# Reading the interface of an EutP minibinder

The target is the ethanolamine utilization protein EutP from Bacillales.

Target sequence: MKNRVMIIGGVQAGKSTLMNALLGKDGQAIKTQALVFDDWIVDTPGEYIENPMYYRNIMATSLEVTHVIYLQDATSSRSVFPPQFSLGIPKIQIGVITKIDAPLADVERATALLKNVMTHGPIVKTSAWQKQGIELIAPLIQLRSDEEIRQFVKDRDSPYLIYCP

Starting minibinder sequence: SLSEALREIAEKIAEKYGGNFSAAYFDLFKIFGKFYRVVPDEDKEELKEIFDDAFDELDELEEEYEQ

Structure prediction before any mutation:
């Protein structure tokens, strides 16, 4: 199966902005060659996460991908995901916190919220406006094992990247 | 029959949550994830069909509760 990522998040979490940044505005392959040849990012309607009767649709889409990104808006005090939501999706987990540069951003709170959703995995702190952290995401999608991901986080030693055991 | 078994499982899940179907759908979703991680690859398509049918049964039960 090719490396493909599904992005799940609420309507206002910055999913479209993140997708545009990852794909480039012209669809250029400047980020990674392995992710350029097909529709390697799968979009999900933001409303699907808000109603559990649609979780079957999320599940079905997830079977077509290798990685799932769980978005958390740093300005929000709430998660759109119920606790342990990732248990229903048997794919590689990546947490992404958006809007870390916003005046009301609380990165520690957003991290704690994602830890309740995920069982383990990397969390990337991002700002589309300041172009922070986004460059770390495509390389993570190239990795297929927890050991590779843990080593990448350790080697990068970035303030925008942590690993949650 | 398989349909009868799936309905029974869906009813037990719905009963567990006292008609809170949001919790019931979520429980079924998590159960799918747990099984998918352990079944052999050749059985995963059948597993998906079983859980699709179970979700259909929850939909039917929810409609009955709303009556």
């Amino acid at each position: 199966m090719k490396n493909r990522v599904m992005i799940i998040g609420g309507v206002q979490a910055g999913k479209s902005t993140l997708m545009n940044a990852l794909l480039g505005k012209d669809g250029q392959a400047i980020k990674t060659q392995a992710l350029v040849f097909d529709d390697w990012i799968v979009d999900t309607p933001g409303e699907y996460i808000e109603n559990p009767m649609y979780y079957r649709n999320i599940m079905a889409t997830s079977l077509e991908v290798t990685h799932v990104i769980y978005l958390q808006d740093a300005t929000s005090s709430r998660s759109v995901f119920p606790p342990q939501f990732s248990l229903g999706i048997p794919k590689i987990q990546i947490g992404v916190i958006t809007k870390i540069d916003a005046p009301l951003a609380d990165v520690e709170r957003a991290t704690a919220l994602l830890k309740n959703v995920m069982t383990h995995g990397p969390i990337v702190k991002t700002s589309a406006w300041q172009k922070q952290g986004i460059e770390l995401i495509a390389p993570l999608i190239q990795l297929r094992s927890d050991e590779e991901i843990r080593q990448f986080v350790k080697d990068r030693d970035s303030p925008y990247l942590i690993y949650c055991p | 029959s398989l349909s009868e078994a799936l309905r029974e499982i869906a009813e037990k899940i719905a009963e567990k949550y006292g008609g809170n179907f949001s919790a019931a759908y979520f429980d079924l979703f998590k159960i799918f994830g747990k099984f998918y991680r352990v079944v052999p690859d050749e059985d995963k398509e059948e597993l998906k069909e079983i859980f699709d049918d179970a979700f259909d049964e929850l939909d039917e039960l929810e409609e009955e509760y709303e009556q």

Every structure and binding outcome here comes from computation rather than from experiment.

## Helix 2 and the surface around target F85

Trial 1. Binder mutations Y25→F, F29→H and D56→Y: good idea or bad idea for binding?

Result: Bad idea; predicted binding drops sharply, and no reliable pose emerges. In the starting design, binder Y25 rests on target P52 and M53, binder F29 nestles among target Y55, M59, F85, G88 and I89, and binder D56 forms a salt bridge with target R56. A polar histidine may suit that oily patch poorly, but the three effects cannot be separated. The start remains the baseline.

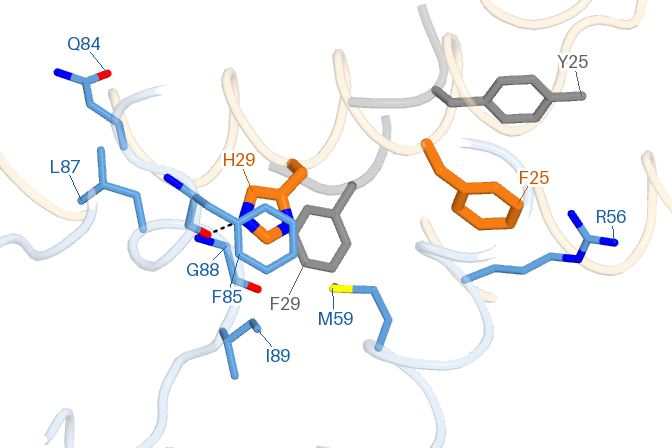
Binder Y25→F and F29→H, with old side chains in gray, new ones in orange, and target residues including M59, F85 and I89 in blue. Throughout, dashed lines are the polar contacts of just the one model drawn; the text counts only contacts that most of the models share.

Trial 2. Is the variant with S22→F, R37→N and D56→E an improvement over the baseline?

Result: No, it is predicted to be a large step backward. Binder R37, on helix 2, hydrogen bonds to the backbone of target S86, L87 and I89, whereas the shorter asparagine only grazes target P90. Binder F22 and E56 keep their predecessors' contacts, but binder D52 loses its hold on target R56. The lost polar links are plausible culprits.

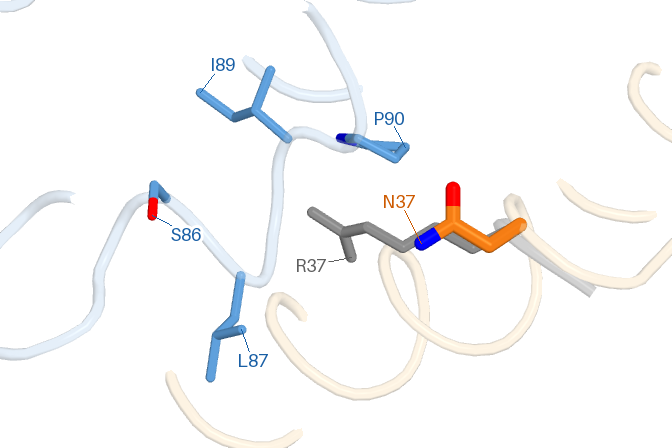
Binder R37→N beside target S86, L87, I89 and P90.

Trial 3. Before F29→M, Y36→R and D52→V go on an order sheet, do they hurt binding?

Result: Yes, predicted binding suffers badly, and the complex cannot be placed with confidence. The mutations remove the ring near target F85, the tyrosine covering target L63 and P90, and an acid paired with target R56. Any of these could matter.

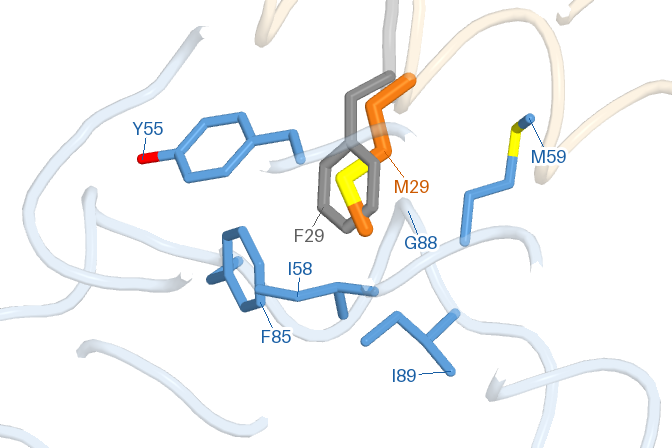
Binder F29→M among target Y55, M59, F85 and I89.

Trial 4. What about F29→M alone: good idea or bad?

Result: Bad idea; modelled binding falls steeply. Methionine still reaches target Y55, F85, G88 and I89, but loses target M59. Being hydrophobic is apparently not enough here, perhaps because a flat, rigid ring fills the space better than a flexible chain.

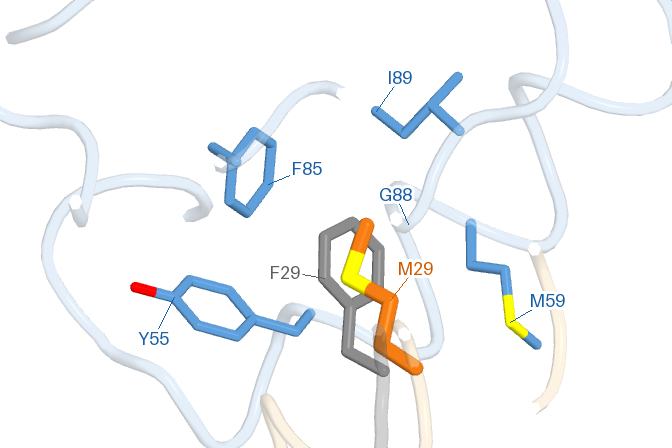
Binder F29→M with target Y55, M59, F85, G88 and I89.

## The two helices around target R56 and M59

Trial 5. Does combining S22→I, K48→S and F55→Q improve on the baseline?

Result: No, the prediction is far worse. On helix 3, binder Q55 adds hydrogen bonds to the backbone of target M53 and R56, but S48 hardly reaches target L63, which the lysine lay against. Binder I22 stays on target P52, while binder F32 loses target M59 and L63. The new hydrogen bonds seem not to repay the lost packing.

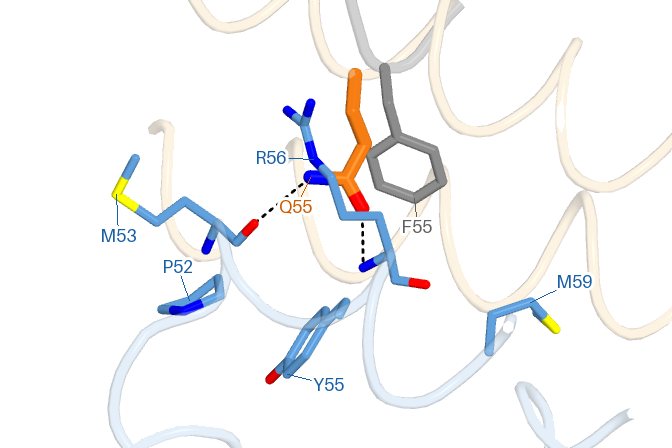
Binder F55→Q near target M53, R56 and M59.

Trial 6. Would A24→S hurt binding?

Result: No, it is predicted to help. Neither alanine nor serine at this helix 2 position makes steady contact with the target, so contacts do not explain the gain. A24→S joins the baseline.

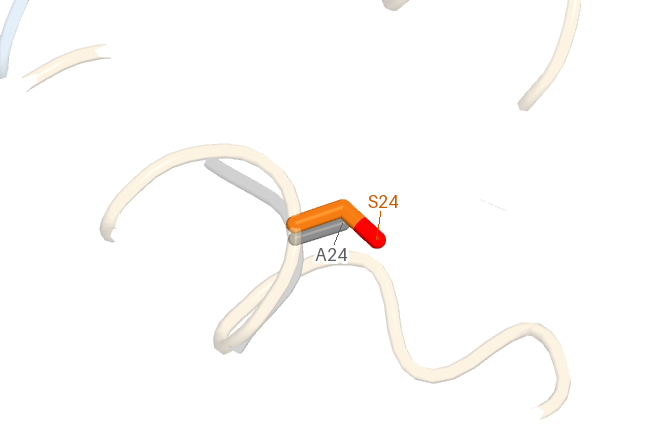
Binder A24→S, with no target residue near enough to draw.

Trial 7. F51→R, F55→Y and D59→S, all on helix 3: good idea or bad?

Result: Bad idea; computed binding drops a long way. Binder R51 moves against target M59, while binder position 55 loses that contact and keeps only target R56. Both binder S59 and the unchanged D52 are left without their former salt bridges to target R56. Crowding a charge against a methionine while stripping partners from an arginine may be a costly combination.

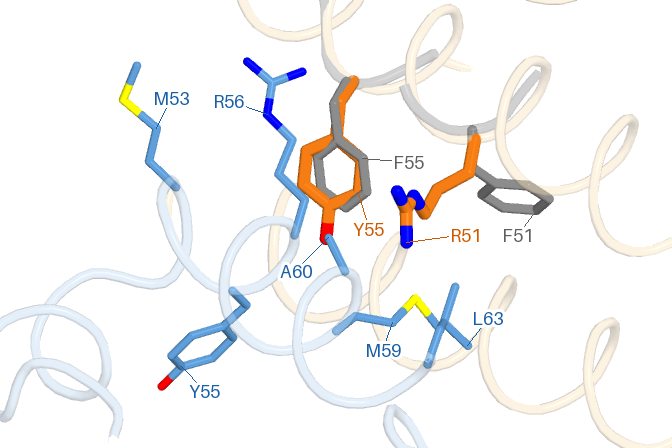
Binder F51→R and F55→Y near target R56, M59 and L63.

Trial 8. Is F29→Y an improvement over the baseline?

Result: No, it is a predicted step backward. Tyrosine keeps most of the ring's contacts and adds a hydrogen bond to the backbone of target F85, but loses target I58, which phenylalanine reaches in this baseline. Burying a hydroxyl probably costs more than its bond returns.

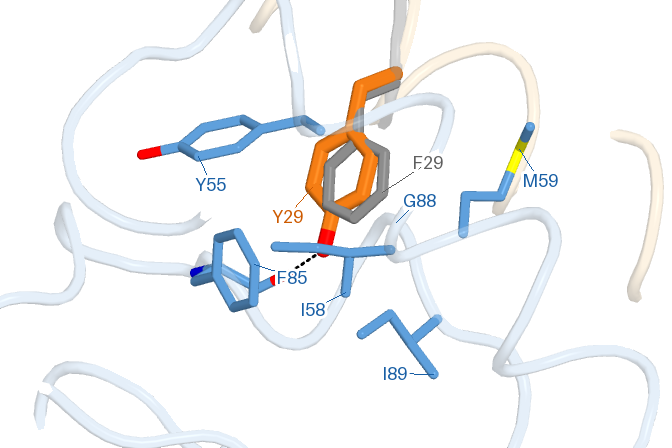
Binder F29→Y among target Y55, I58, M59 and F85.

Trial 9. Before ordering Y25→R, K30→L and K48→Y, should we expect binding to suffer?

Result: No, predicted binding improves. Like the lysine, binder Y48 lies on target A60 and L63, but it also covers target M59 and hydrogen bonds to the backbone of target R56. Binder R25 keeps target P52 and M53, and binder L30 keeps target L87. Replacing two lysines with less polar side chains plausibly suits these hydrophobic surfaces, though no mutation can be credited alone. All three are carried forward.

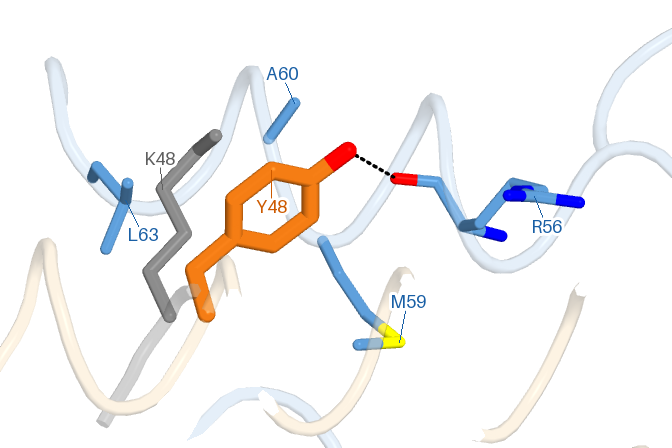
Binder K48→Y beside target R56, M59, A60 and L63.

## The rim and the target's L87–P90 stretch

Trial 10. S22→A, K34→M and E45→K: good idea or bad?

Result: Neither, really. Predicted binding holds steady. Binder A22 settles closer to target P52, binder M34 brushes target L87, and binder position 45 gives up a faint contact with target L63. These look like peripheral changes, and the baseline stays as it is.

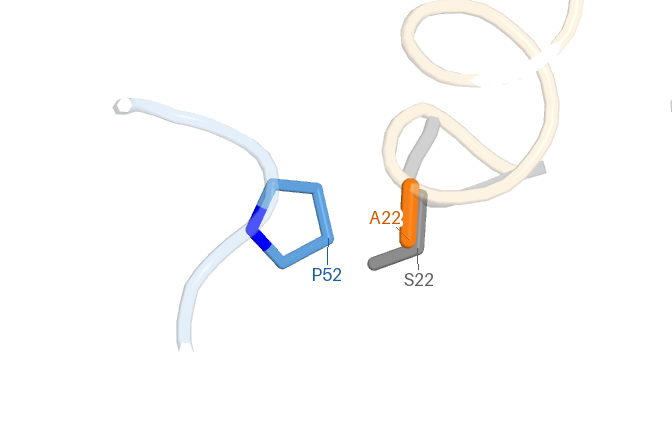
Binder S22→A next to target P52.

Trial 11. Do F32→Y, R37→L and Y48→M make a better binder than the baseline?

Result: No, the variant is predicted to be much worse and has no dependable pose. In the baseline, binder F32 and Y48 both press on target M59, and binder R37 hydrogen bonds to the backbone of target L87. Leucine's side chain cannot make that bond, though the altered rings may matter too.

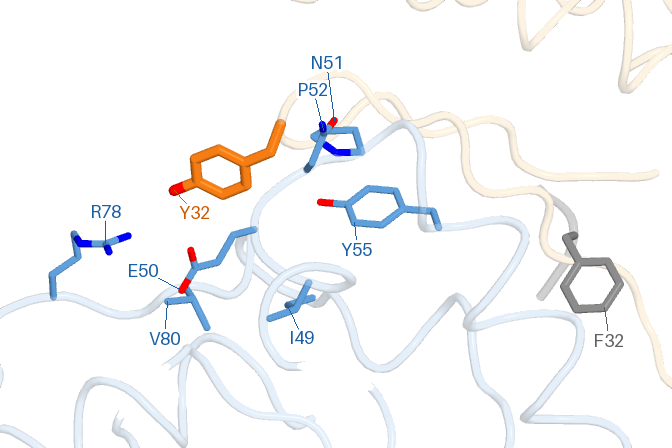
Binder F32→Y, with the variant laid onto the earlier design's pose, near target residues including I49, P52, Y55 and V80.

Trial 12. Does E64→K hurt binding?

Result: Yes, binding is predicted to suffer. This position near the end of helix 3 has no steady target contact before or after, and a few contacts elsewhere are even gained. The contacts leave the decline unexplained.

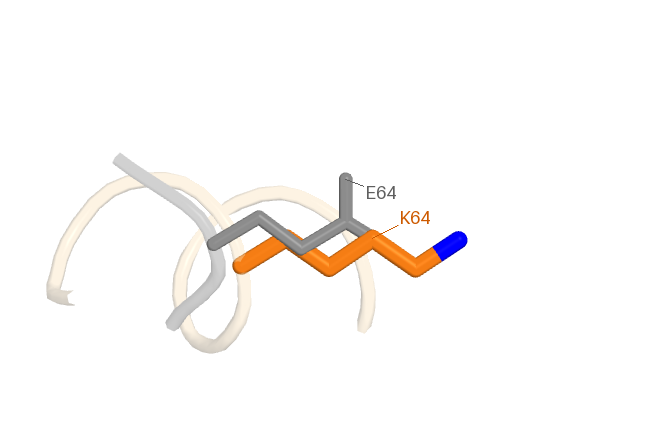
Binder E64→K, too far from the target for any of its residues to appear.

Trial 13. G33→R: good idea or bad?

Result: Bad idea; predicted binding plunges, with no trustworthy pose. Binder G33, on helix 2, lightly touches target L87, G88 and P90. Having no side chain probably lets the helix approach this stretch closely, and an arginine would be in the way.

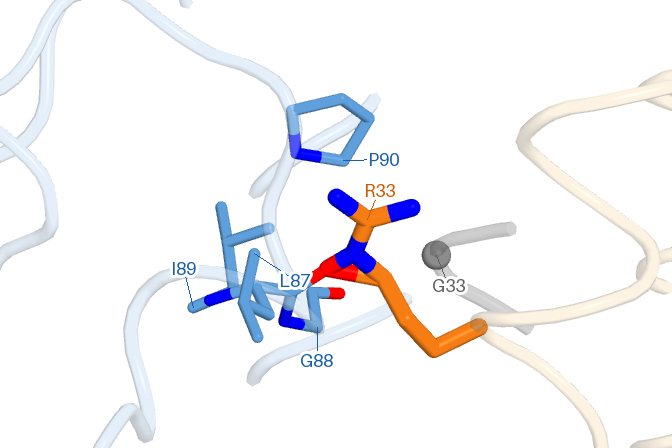
Binder G33→R facing target L87, G88, I89 and P90.

## The hydrophobic center and its neighbors

Trial 14. Is the variant with A14→V, F26→L, K34→M and D59→N an improvement?

Result: Yes, a predicted improvement. Binder L26 keeps the phenylalanine's contacts with target Y55, P82 and F85, while binder F29 gains target I58 and binder L30 gains target F85. The smaller leucine may let its neighbors settle in, though it is not tested alone. Binder V14, on helix 1, has no steady contact, and M34 skims target L87. Binder N59 gives up a salt bridge to target R56, so that bridge appears dispensable here. All four mutations enter the baseline.

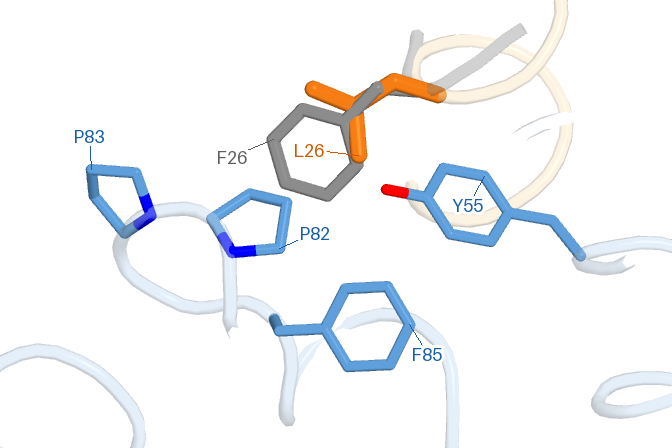
Binder F26→L beside target Y55, P82, P83 and F85.

Trial 15. Before S22→D, L26→M, F29→M and F55→Y go on an order sheet, do they hurt binding?

Result: Yes, modelled binding declines. Binder D22, M26 and M29 keep the same target partners, but binder position 55 loses target Y55. Binder L30 also slips off target F85, and binder F32 off target L63. Methionine at binder position 29 reaches target M59 this time, a reminder that the same neighbors need not mean an equally good fit. The blame cannot be assigned to one mutation.

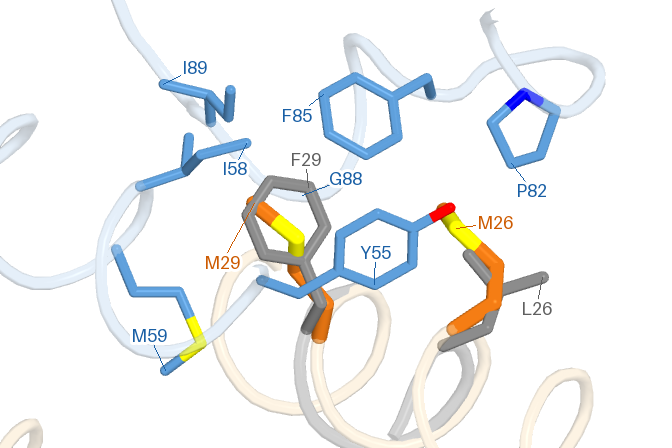
Binder L26→M and F29→M among target Y55, M59, P82 and F85.

Trial 16. G33→N: good idea or bad?

Result: Bad idea; predicted binding drops heavily. Asparagine makes more contact than glycine, lying against target G88, I89 and P90 and hydrogen bonding to the G88 backbone. Yet binder L26 loses target F85, and binder R37 loses its bond to target S86 and its packing on target L87. Like arginine, this side chain probably acts as a wedge.

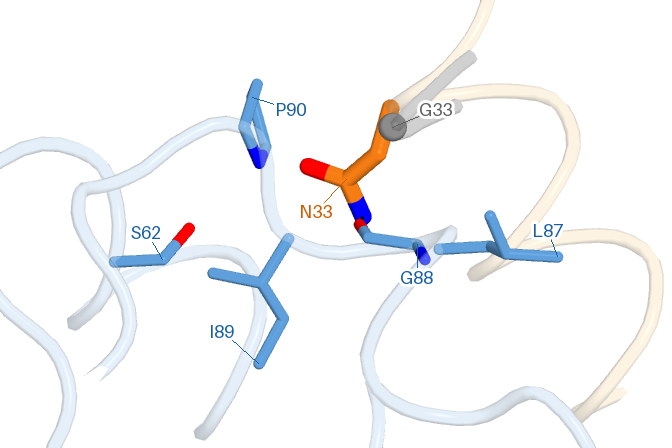
Binder G33→N against target G88, I89 and P90.

Trial 17. Does combining F32→R, Y48→L, D56→E and N59→L beat the baseline?

Result: No, it falls far behind in the prediction, and its placement is uncertain. Binder F32 and Y48 both cover target M59 and L63 in the baseline, so removing both rings and adding a charge there is a likely cause. The two mutations near target R56 may also contribute.

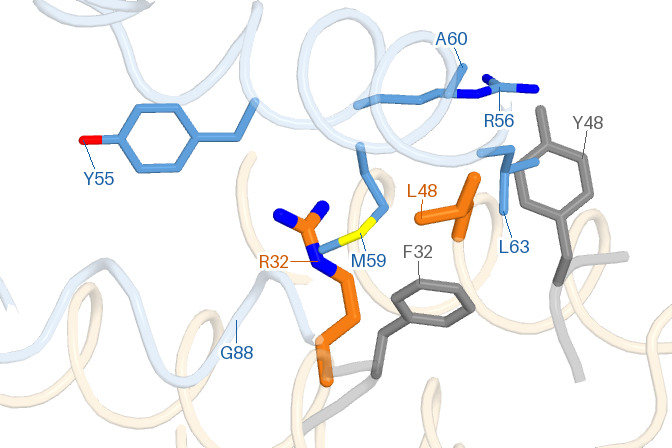
Binder F32→R and Y48→L near target M59, A60 and L63.

Trial 18. Would L26→S, F29→M, L30→N and F51→L hurt binding?

Result: Yes, predicted binding suffers greatly, and no credible pose is found. Binder L26, F29 and L30 all meet target F85 in the baseline, whereas binder F51 only brushes target M59. Making two of that trio polar and removing the third's ring probably dismantles the hydrophobic cluster.

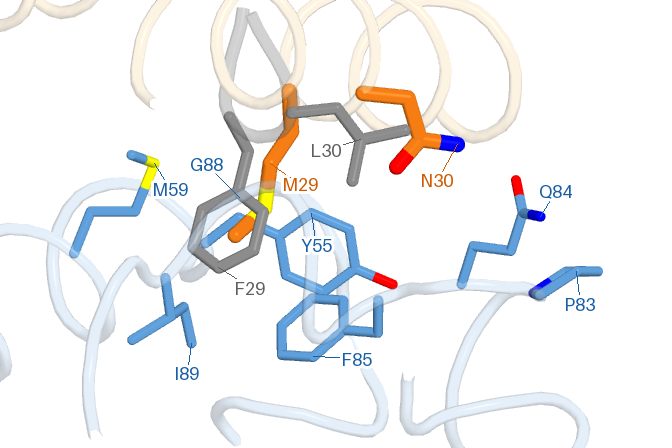
Binder F29→M and L30→N near target Y55, F85 and I89.

## What EutP asks of a binder

The best design is the one from trial 14, predicted to bind far better than the start and modelled with a confident interface. It carries A14→V, A24→S, Y25→R, F26→L, K30→L, K34→M, K48→Y and D59→N.

Final sequence: SLSEALREIAEKIVEKYGGNFSASRLDLFLIFGMFYRVVPDEDKEELYEIFDDAFDELNELEEEYEQ

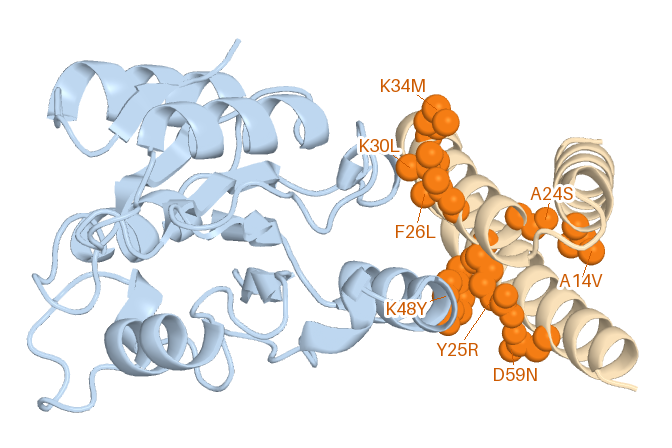
The final complex, with the target in pale blue, the binder in pale orange, and side chains that differ from the start as orange spheres.

The predictions favor a hydrophobic center built on phenylalanine at binder position 29, set among target Y55, I58, M59, F85, G88 and I89. Methionine and tyrosine each do worse there. They also favor glycine at binder position 33, where both side chains tried are costly.

The remaining preferences rest on mutations made in groups and are less certain. Leucines at binder positions 26 and 30 suit target F85, and rings at binder positions 32, 36, 48 and 55 cover the surface formed by target Y55, M59, L63 and P90. Binder R37 supplies hydrogen bonds to the backbone of target S86, L87 and I89, while binder D52 and D56 pair with target R56. A third acid at binder position 59 seems optional.

Overall, the predictions favor keeping charged or polar groups out of the hydrophobic center, and they warn against gaining a hydrogen bond at the expense of close packing.